Client: My target is the ATP synthase epsilon chain from a Paracoccaceae bacterium, and my binder is a nanobody.

Target: MHFDLVSPEKSVASIEVDAVDLPGVEGDMTAMDGHLPMLTSLRPGFVKARVGGDETRYVVAGGFVEITADSVTVLADEVFPEEEFTTPVLDDLVSRLEETASTKEMQEKDKAEKRLGDAISLRSQISH

Starting nanobody: DVQLQESGGGSVQAGGSLTLSCTASGLTNGNYYAGWYRQAPGKERELIATIMKQGGIMYKDSVQGRFIITRDNTGDNTKSTVTLQMNRLKPEDTAVYYCNTFDISEPDPTWGQGTRVTVSS

The two are predicted to dock like this:
Amino acid sequence: MHFDLVSPEKSVASIEVDAVDLPGVEGDMTAMDGHLPMLTSLRPGFVKARVGGDETRYVVAGGFVEITADSVTVLADEVFPEEEFTTPVLDDLVSRLEETASTKEMQEKDKAEKRLGDAISLRSQISH
Amino acid sequence: DVQLQESGGGSVQAGGSLTLSCTASGLTNGNYYAGWYRQAPGKERELIATIMKQGGIMYKDSVQGRFIITRDNTGDNTKSTVTLQMNRLKPEDTAVYYCNTFDISEPDPTWGQGTRVTVSS
Repeated sequence: MHFDLVSPEKSVASIEVDAVDLPGVEGDMTAMDGHLPMLTSLRPGFVKARVGGDETRYVVAGGFVEITADSVTVLADEVFPEEEFTTPVLDDLVSRLEETASTKEMQEKDKAEKRLGDAISLRSQISH
Repeated sequence: DVQLQESGGGSVQAGGSLTLSCTASGLTNGNYYAGWYRQAPGKERELIATIMKQGGIMYKDSVQGRFIITRDNTGDNTKSTVTLQMNRLKPEDTAVYYCNTFDISEPDPTWGQGTRVTVSS
């Protein structure tokens, strides 16, 4: 299956994979060959591309994913390869999400605070 | 190289409508993703509406139901017109609006100058 991971600035990955794990807003999900067509939003979290026994991880700060029977395309707001997602990078992301949540009201504020919480929870998963 | 030009910005009162247009040229394939982004003063540029490579359409919650993105690839896979129809505009929609389209085979997209939208209360 073909996997594309794109940010506004560049193509981050374009590779053939066995599966992709995705942090969907309605729950974690896995895309494989023969997956039903799907279009959904991503929450802050890890996108994991699996090839054989190997796994490459990327952190996304939200975005969209389009899944077909033979492809997965992620348009992320921001993308960090796992080795580049350090504590200062996470702190900056959290600060920007806090500011966004402060400008929202009612249901939009609830959603922004959930995204913020998802990003904060990444702190325990980074190694630098 | 992909060349982008945004237009259609202006000033409107809250509740009004505007239609933004983006002409993209230099495309190598007519099936690119296309997106509208906006940047309010002091904020990060955010993706608000997109047409995915396979034609799926996504909106950020803040514009869902008010904005409509469309794309017209007229006759030539190297050119595309992307439109953002903005309805029931709110003061928080005030920003510079940018379009972008991305062919995954291209190294990096180039941003245009954008088009300014001002919504007064």

Where is the site?

Consultant: It centres on target strands carrying V6, L39, F64, E66 and L75, along with the P8–E9 loop and K111 in a helix. Numbering runs sequentially along each chain, without an antibody scheme. All structures and binding outcomes here are computer predictions, not measurements. Each trial alters the best design so far, called the parent.

Client: The first trial is G56S in CDR2, where the glycine backbone hydrogen-bonds to target E66. I need a binder at least as good as the parent. Does this clear that bar?

Consultant: No, it is predicted to fall short. The variant has no reliable placement on the target, so its contacts are unknown. The loop may need a backbone shape that glycine adopts most easily.

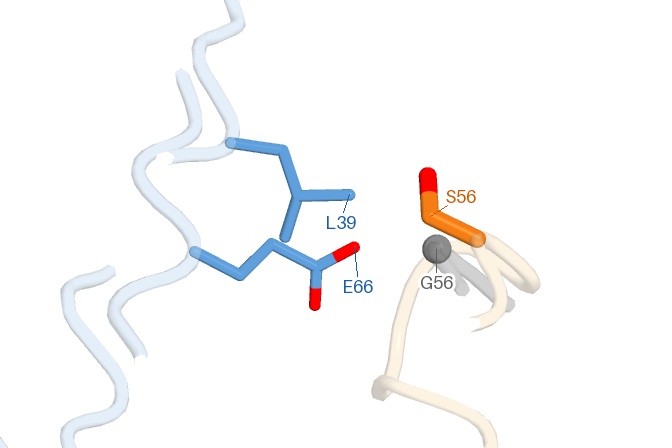
G56S near target L39 and E66, with the old side chain gray, the new one orange and target residues blue. The close-ups each come from a single predicted structure, whose polar contacts are dashed; some don't hold up in repeat predictions, and the text doesn't count them.

Client: Y33 in CDR1 rests against target V6 and L75. Does Y33I raise, lower or preserve binding?

Consultant: It raises predicted binding and joins the parent. Isoleucine touches target T73 instead. Binder K53 gains a backbone hydrogen bond to target E66, while binder M52 leaves target V65. A smaller side chain may let CDR2 settle better.

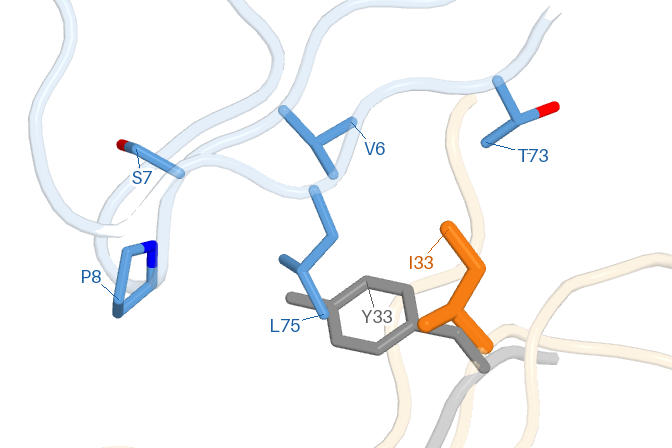
Y33I with target V6, T73 and L75.

Client: M52 in CDR2 lies against target F64, E66, T73 and L75. Is M52Q bad news for binding?

Consultant: Yes, the predicted loss is large. The nanobody docks differently, with glutamine touching target V6, P8 and K10 and hydrogen-bonding to the backbone of S7 and K10. A polar amide probably suits the original, largely hydrophobic patch poorly.

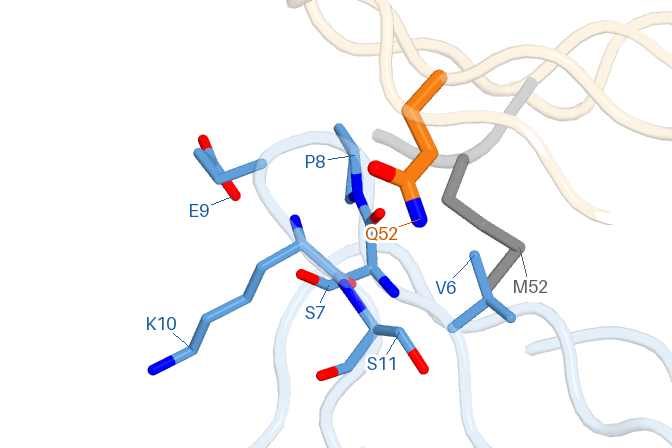
M52Q near target V6, S7, P8 and K10, with the old binder laid onto the new pose.

Client: Q54 in CDR2 touches target E66 and T68, with a backbone hydrogen bond to E66. Is Q54K at least as good as the parent?

Consultant: Yes, it is predicted to match the parent, which stays unchanged. Lysine keeps those contacts, though binder M58 loses target S41. The hydrogen bond uses the backbone, which may be why a new charge matters little.

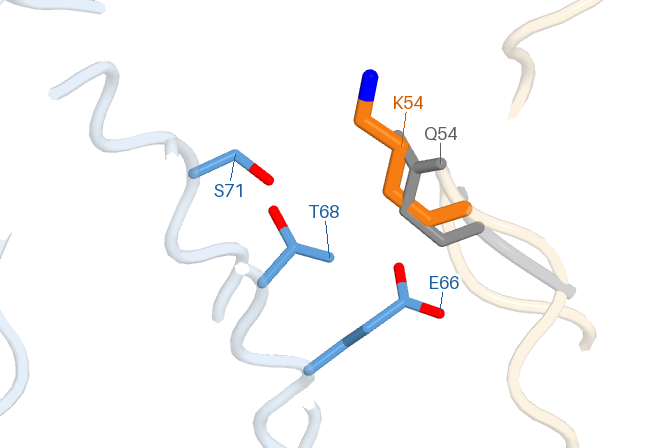
Q54K with target E66, T68 and S71.

Client: In the parent, F102 in CDR3 contacts target S7 and P8. Which way does F102H move binding?

Consultant: Upward, by prediction, so it is carried forward. Histidine meets target V6, K10 and S11. Its smaller, more polar ring plausibly suits this partly polar edge of the site.

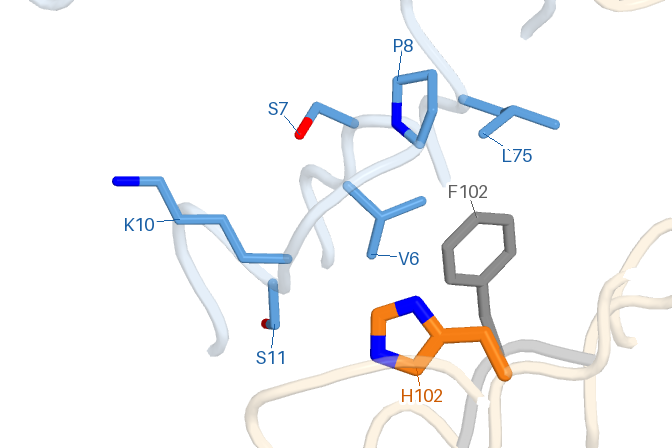
F102H with target V6, S7, P8, K10 and S11.

Client: M58 in CDR2 spans target L39, T40, S41 and F64. Does M58K hurt?

Consultant: Yes, modelled binding weakens. Lysine keeps target L39 and F64 and hydrogen-bonds to S41, but among other shifts, binder L47 and T50 lose target L75. A charge beside hydrophobic residues may cost more than the hydrogen bond repays.

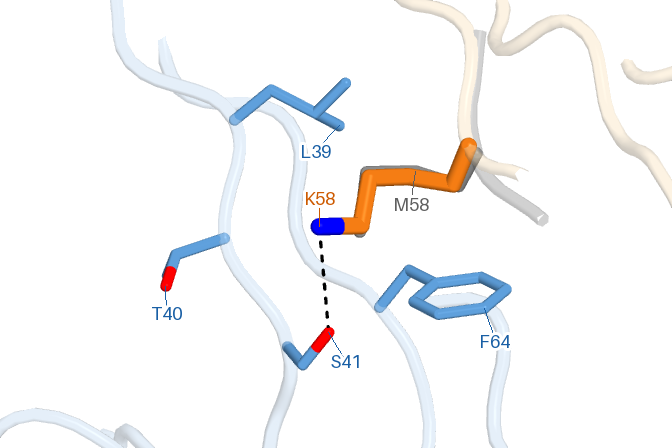
M58K with target L39, T40, S41 and F64.

Client: Y59 in CDR2 only grazes target F64. Does Y59G measure up to the parent?

Consultant: No, it is predicted to do worse. Glycine makes no lasting target contact, and the nanobody shifts. Binder Y37 and R45 gain contacts with target E9, while binder L47 loses target F64 and L75. The tyrosine may support the nanobody's own binding surface.

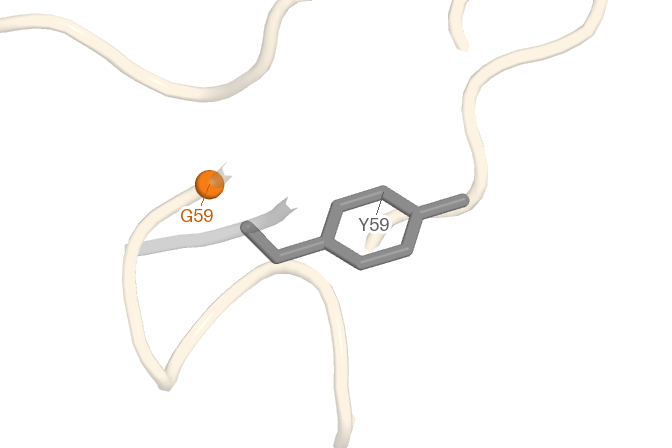
Y59G with the old binder laid onto the new pose and no target residue near enough to draw.

Client: M52N replaces the binder methionine that contacts target F64, E66, T73 and L75. Does binding rise, fall or hold?

Consultant: It is predicted to fall steeply, and no dependable docking emerges. As with glutamine, the likely problem is a polar amide where a hydrophobic side chain fits.

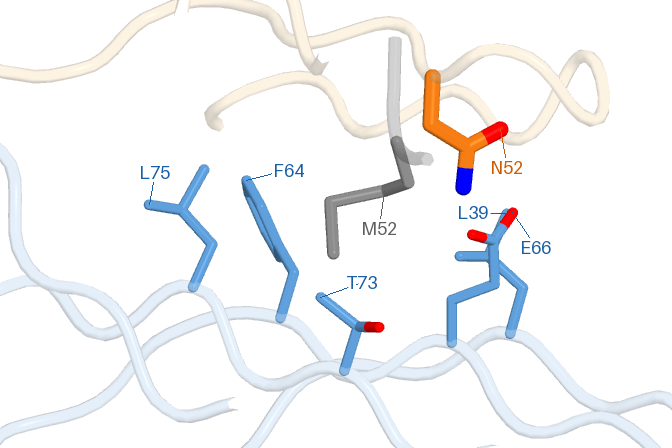
M52N laid onto the earlier design's pose, with target F64, E66, T73 and L75.

Client: I57 in CDR2 just brushes target L39. Is I57Y bad news?

Consultant: Yes, computed binding drops. Tyrosine also only brushes target L39, so the contacts do not explain the loss.

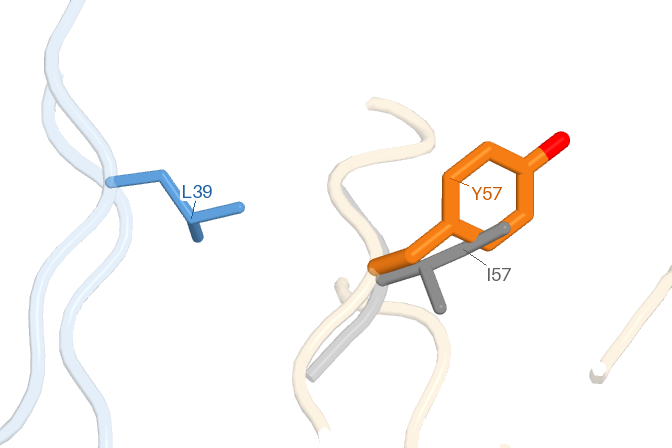
I57Y beside target L39.

Client: I57W replaces that same isoleucine at the fringe of target L39. Does it reach the parent's level?

Consultant: No, it is predicted to fall far below, with no trustworthy placement. Both aromatic substitutions lose, the larger one more, suggesting that bulk here disturbs the shape of CDR2.

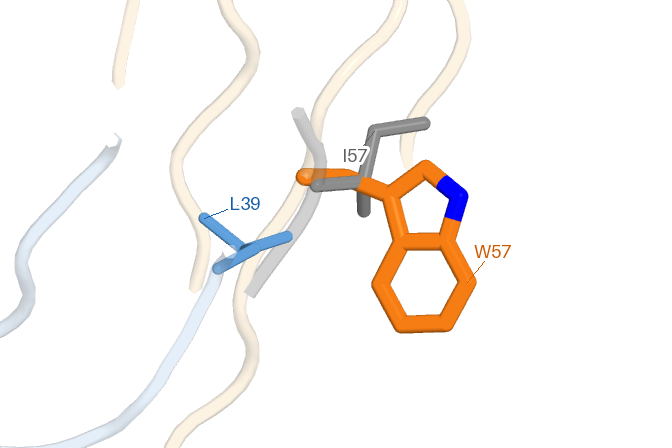
I57W laid onto the earlier design's pose, beside target L39.

Client: Binder M58 covers target L39, T40, S41 and F64. What does M58P do to binding?

Consultant: It preserves predicted binding, and the parent keeps methionine. Proline touches only target L39 and F64. Given the lysine result, uncharged contact with those two seems to matter more than reaching T40 and S41.

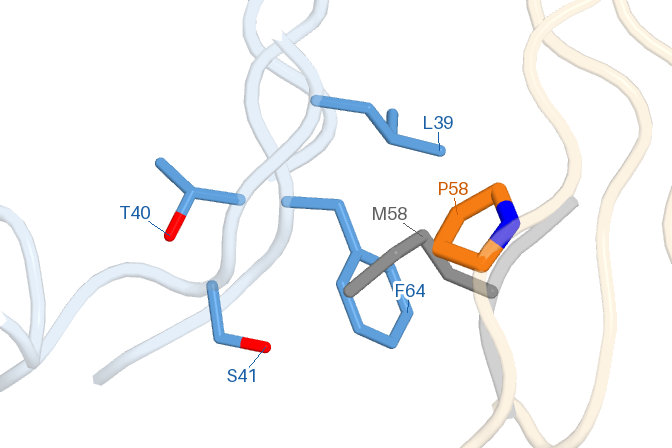
M58P with target L39, T40, S41 and F64.

Client: Q54A trims the binder glutamine that touches target E66 and T68. Is that harmful?

Consultant: No, the prediction is good news, and this becomes the parent. Alanine gives up target T68 but still touches E66 and keeps the backbone hydrogen bond. Perhaps it does the same job without a long, flexible side chain to immobilize.

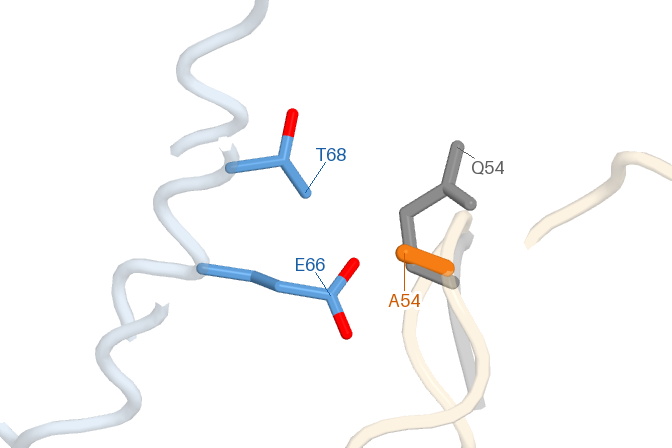
Q54A with target E66 and T68.

Client: N100 in CDR3 has only a glancing contact with target P8. Does N100V clear the bar set by the parent?

Consultant: No, its predicted binding is weaker. Valine has no consistent target contact. Binder I33 and P109 gain target T73 and K10 respectively, while binder I104 loses target V6. A branched, nonpolar residue here may reposition CDR3.

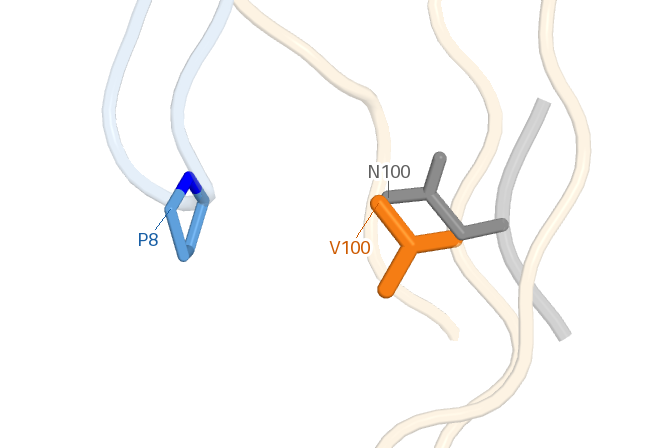
N100V beside target P8.

Client: G56K puts lysine in place of the binder glycine whose backbone bonds to target E66. Does it strengthen, weaken or maintain binding?

Consultant: It greatly weakens modelled binding. Lysine keeps the bond and touches target L39 and E66, but binder T50 and M52 lose target F64, and binder L47 loses target L75. Since serine also loses, a side chain here probably disrupts the fit, even one opposite in charge to the glutamate.

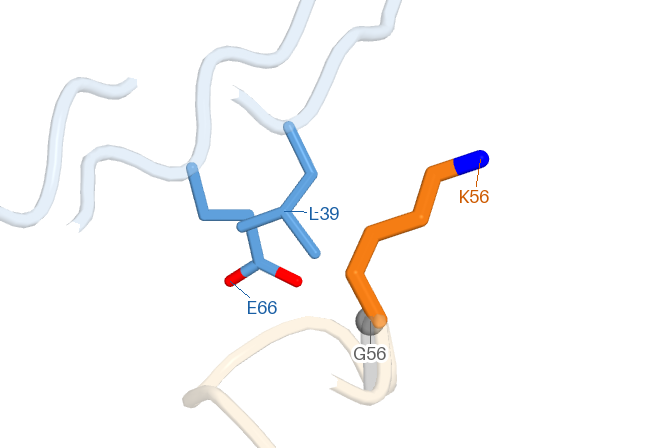
G56K with target L39 and E66.

Client: Binder M52 sits against target F64, E66, T73 and L75. Is M52F bad news?

Consultant: No, it is predicted to be neither good nor bad, so methionine stays. Phenylalanine keeps those contacts and adds target L39 and V65, but binder K53 and G55 lose backbone hydrogen bonds to target E66. The extra hydrophobic contact may simply offset that loss.

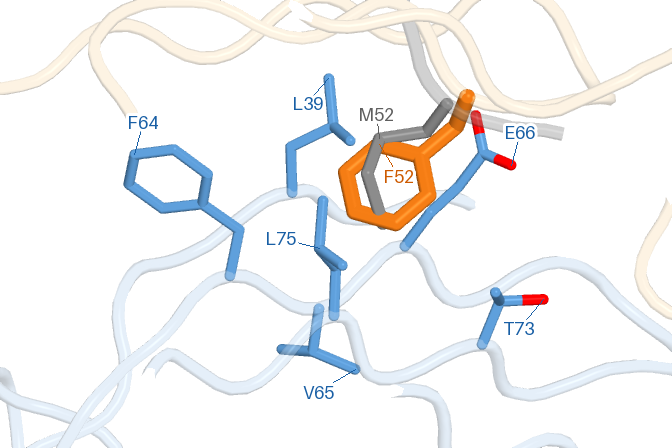
M52F with target L39, F64, V65, E66, T73 and L75.

Client: I104 in CDR3 leans on target D4 and V6. Is I104L at least the parent's equal?

Consultant: Yes, it is predicted to surpass the parent and is kept. Leucine only skims target D4, V6, S14 and T73. Binder N100 gains a hydrogen bond to the target P8 backbone, and binder I33 gains target T73. Meanwhile binder M52 loses target F64, and binder K53 loses a salt bridge to target D4. The benefit may be indirect, through the seating of CDR3.

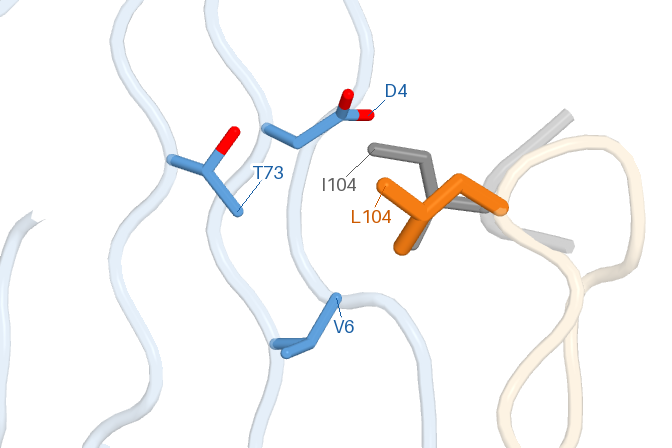
I104L with target D4, V6 and T73.

Client: In this parent, binder M58 still contacts target L39, T40, S41 and F64. Does M58K raise, lower or preserve binding here?

Consultant: It lowers predicted binding again. Lysine touches target L39, T40 and F64 and hydrogen-bonds to S41. Despite gains elsewhere, binder L47 and T50 again lose target L75, and binder H102 loses target K10. The repeat suggests that lysine itself fits poorly here.

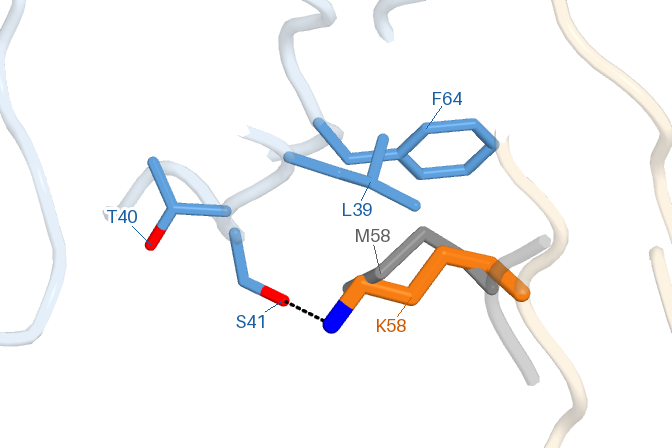
M58K in the updated parent, with target L39, T40, S41 and F64.

Client: Which design is best overall?

Consultant: Y33I/Q54A/F102H/I104L. Its predicted binding is far better than the starting design's, and its interface is modelled with confidence.

Final nanobody: DVQLQESGGGSVQAGGSLTLSCTASGLTNGNYIAGWYRQAPGKERELIATIMKAGGIMYKDSVQGRFIITRDNTGDNTKSTVTLQMNRLKPEDTAVYYCNTHDLSEPDPTWGQGTRVTVSS

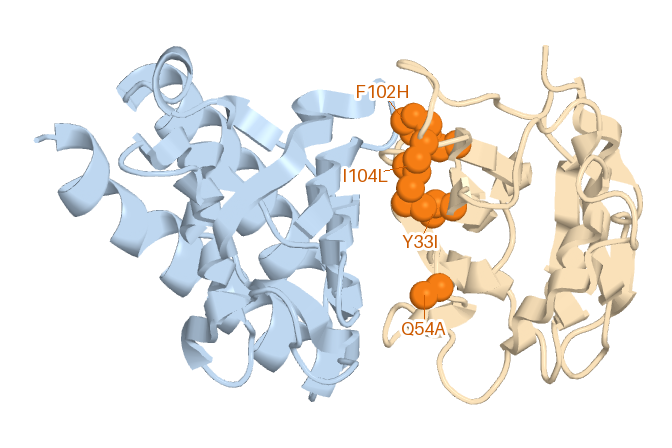
The final complex, with the target pale blue, the binder pale orange and side chains that differ from the start as orange spheres.

Client: What does this target want from a binder?

Consultant: The predictions favor uncharged, mostly hydrophobic cover over target L39, F64 and L75, supplied by binder L47, T50, M52 and M58. Position 52 accepts methionine or phenylalanine, and 58 methionine or proline. The backbone of binder residues 53 to 56 hydrogen-bonds to target E66, with alanine preferred at 54 and glycine at 56.

Around the target's P8 loop, they favor asparagine at binder position 100 and histidine at 102, with isoleucine at 33 and leucine at 104 over the nearby strands. In the framework, binder Y37 and W111 contact target P8, while binder R45, K60 and D61 form salt bridges with target E9, D77 and K111, though no trial tests these.

On the binder, the predictions argue against amides at 52, serine or lysine at 56, large aromatics at 57, lysine at 58, glycine at 59 and valine at 100. Even residues that hardly reach the target can matter, probably by holding their neighbours in place.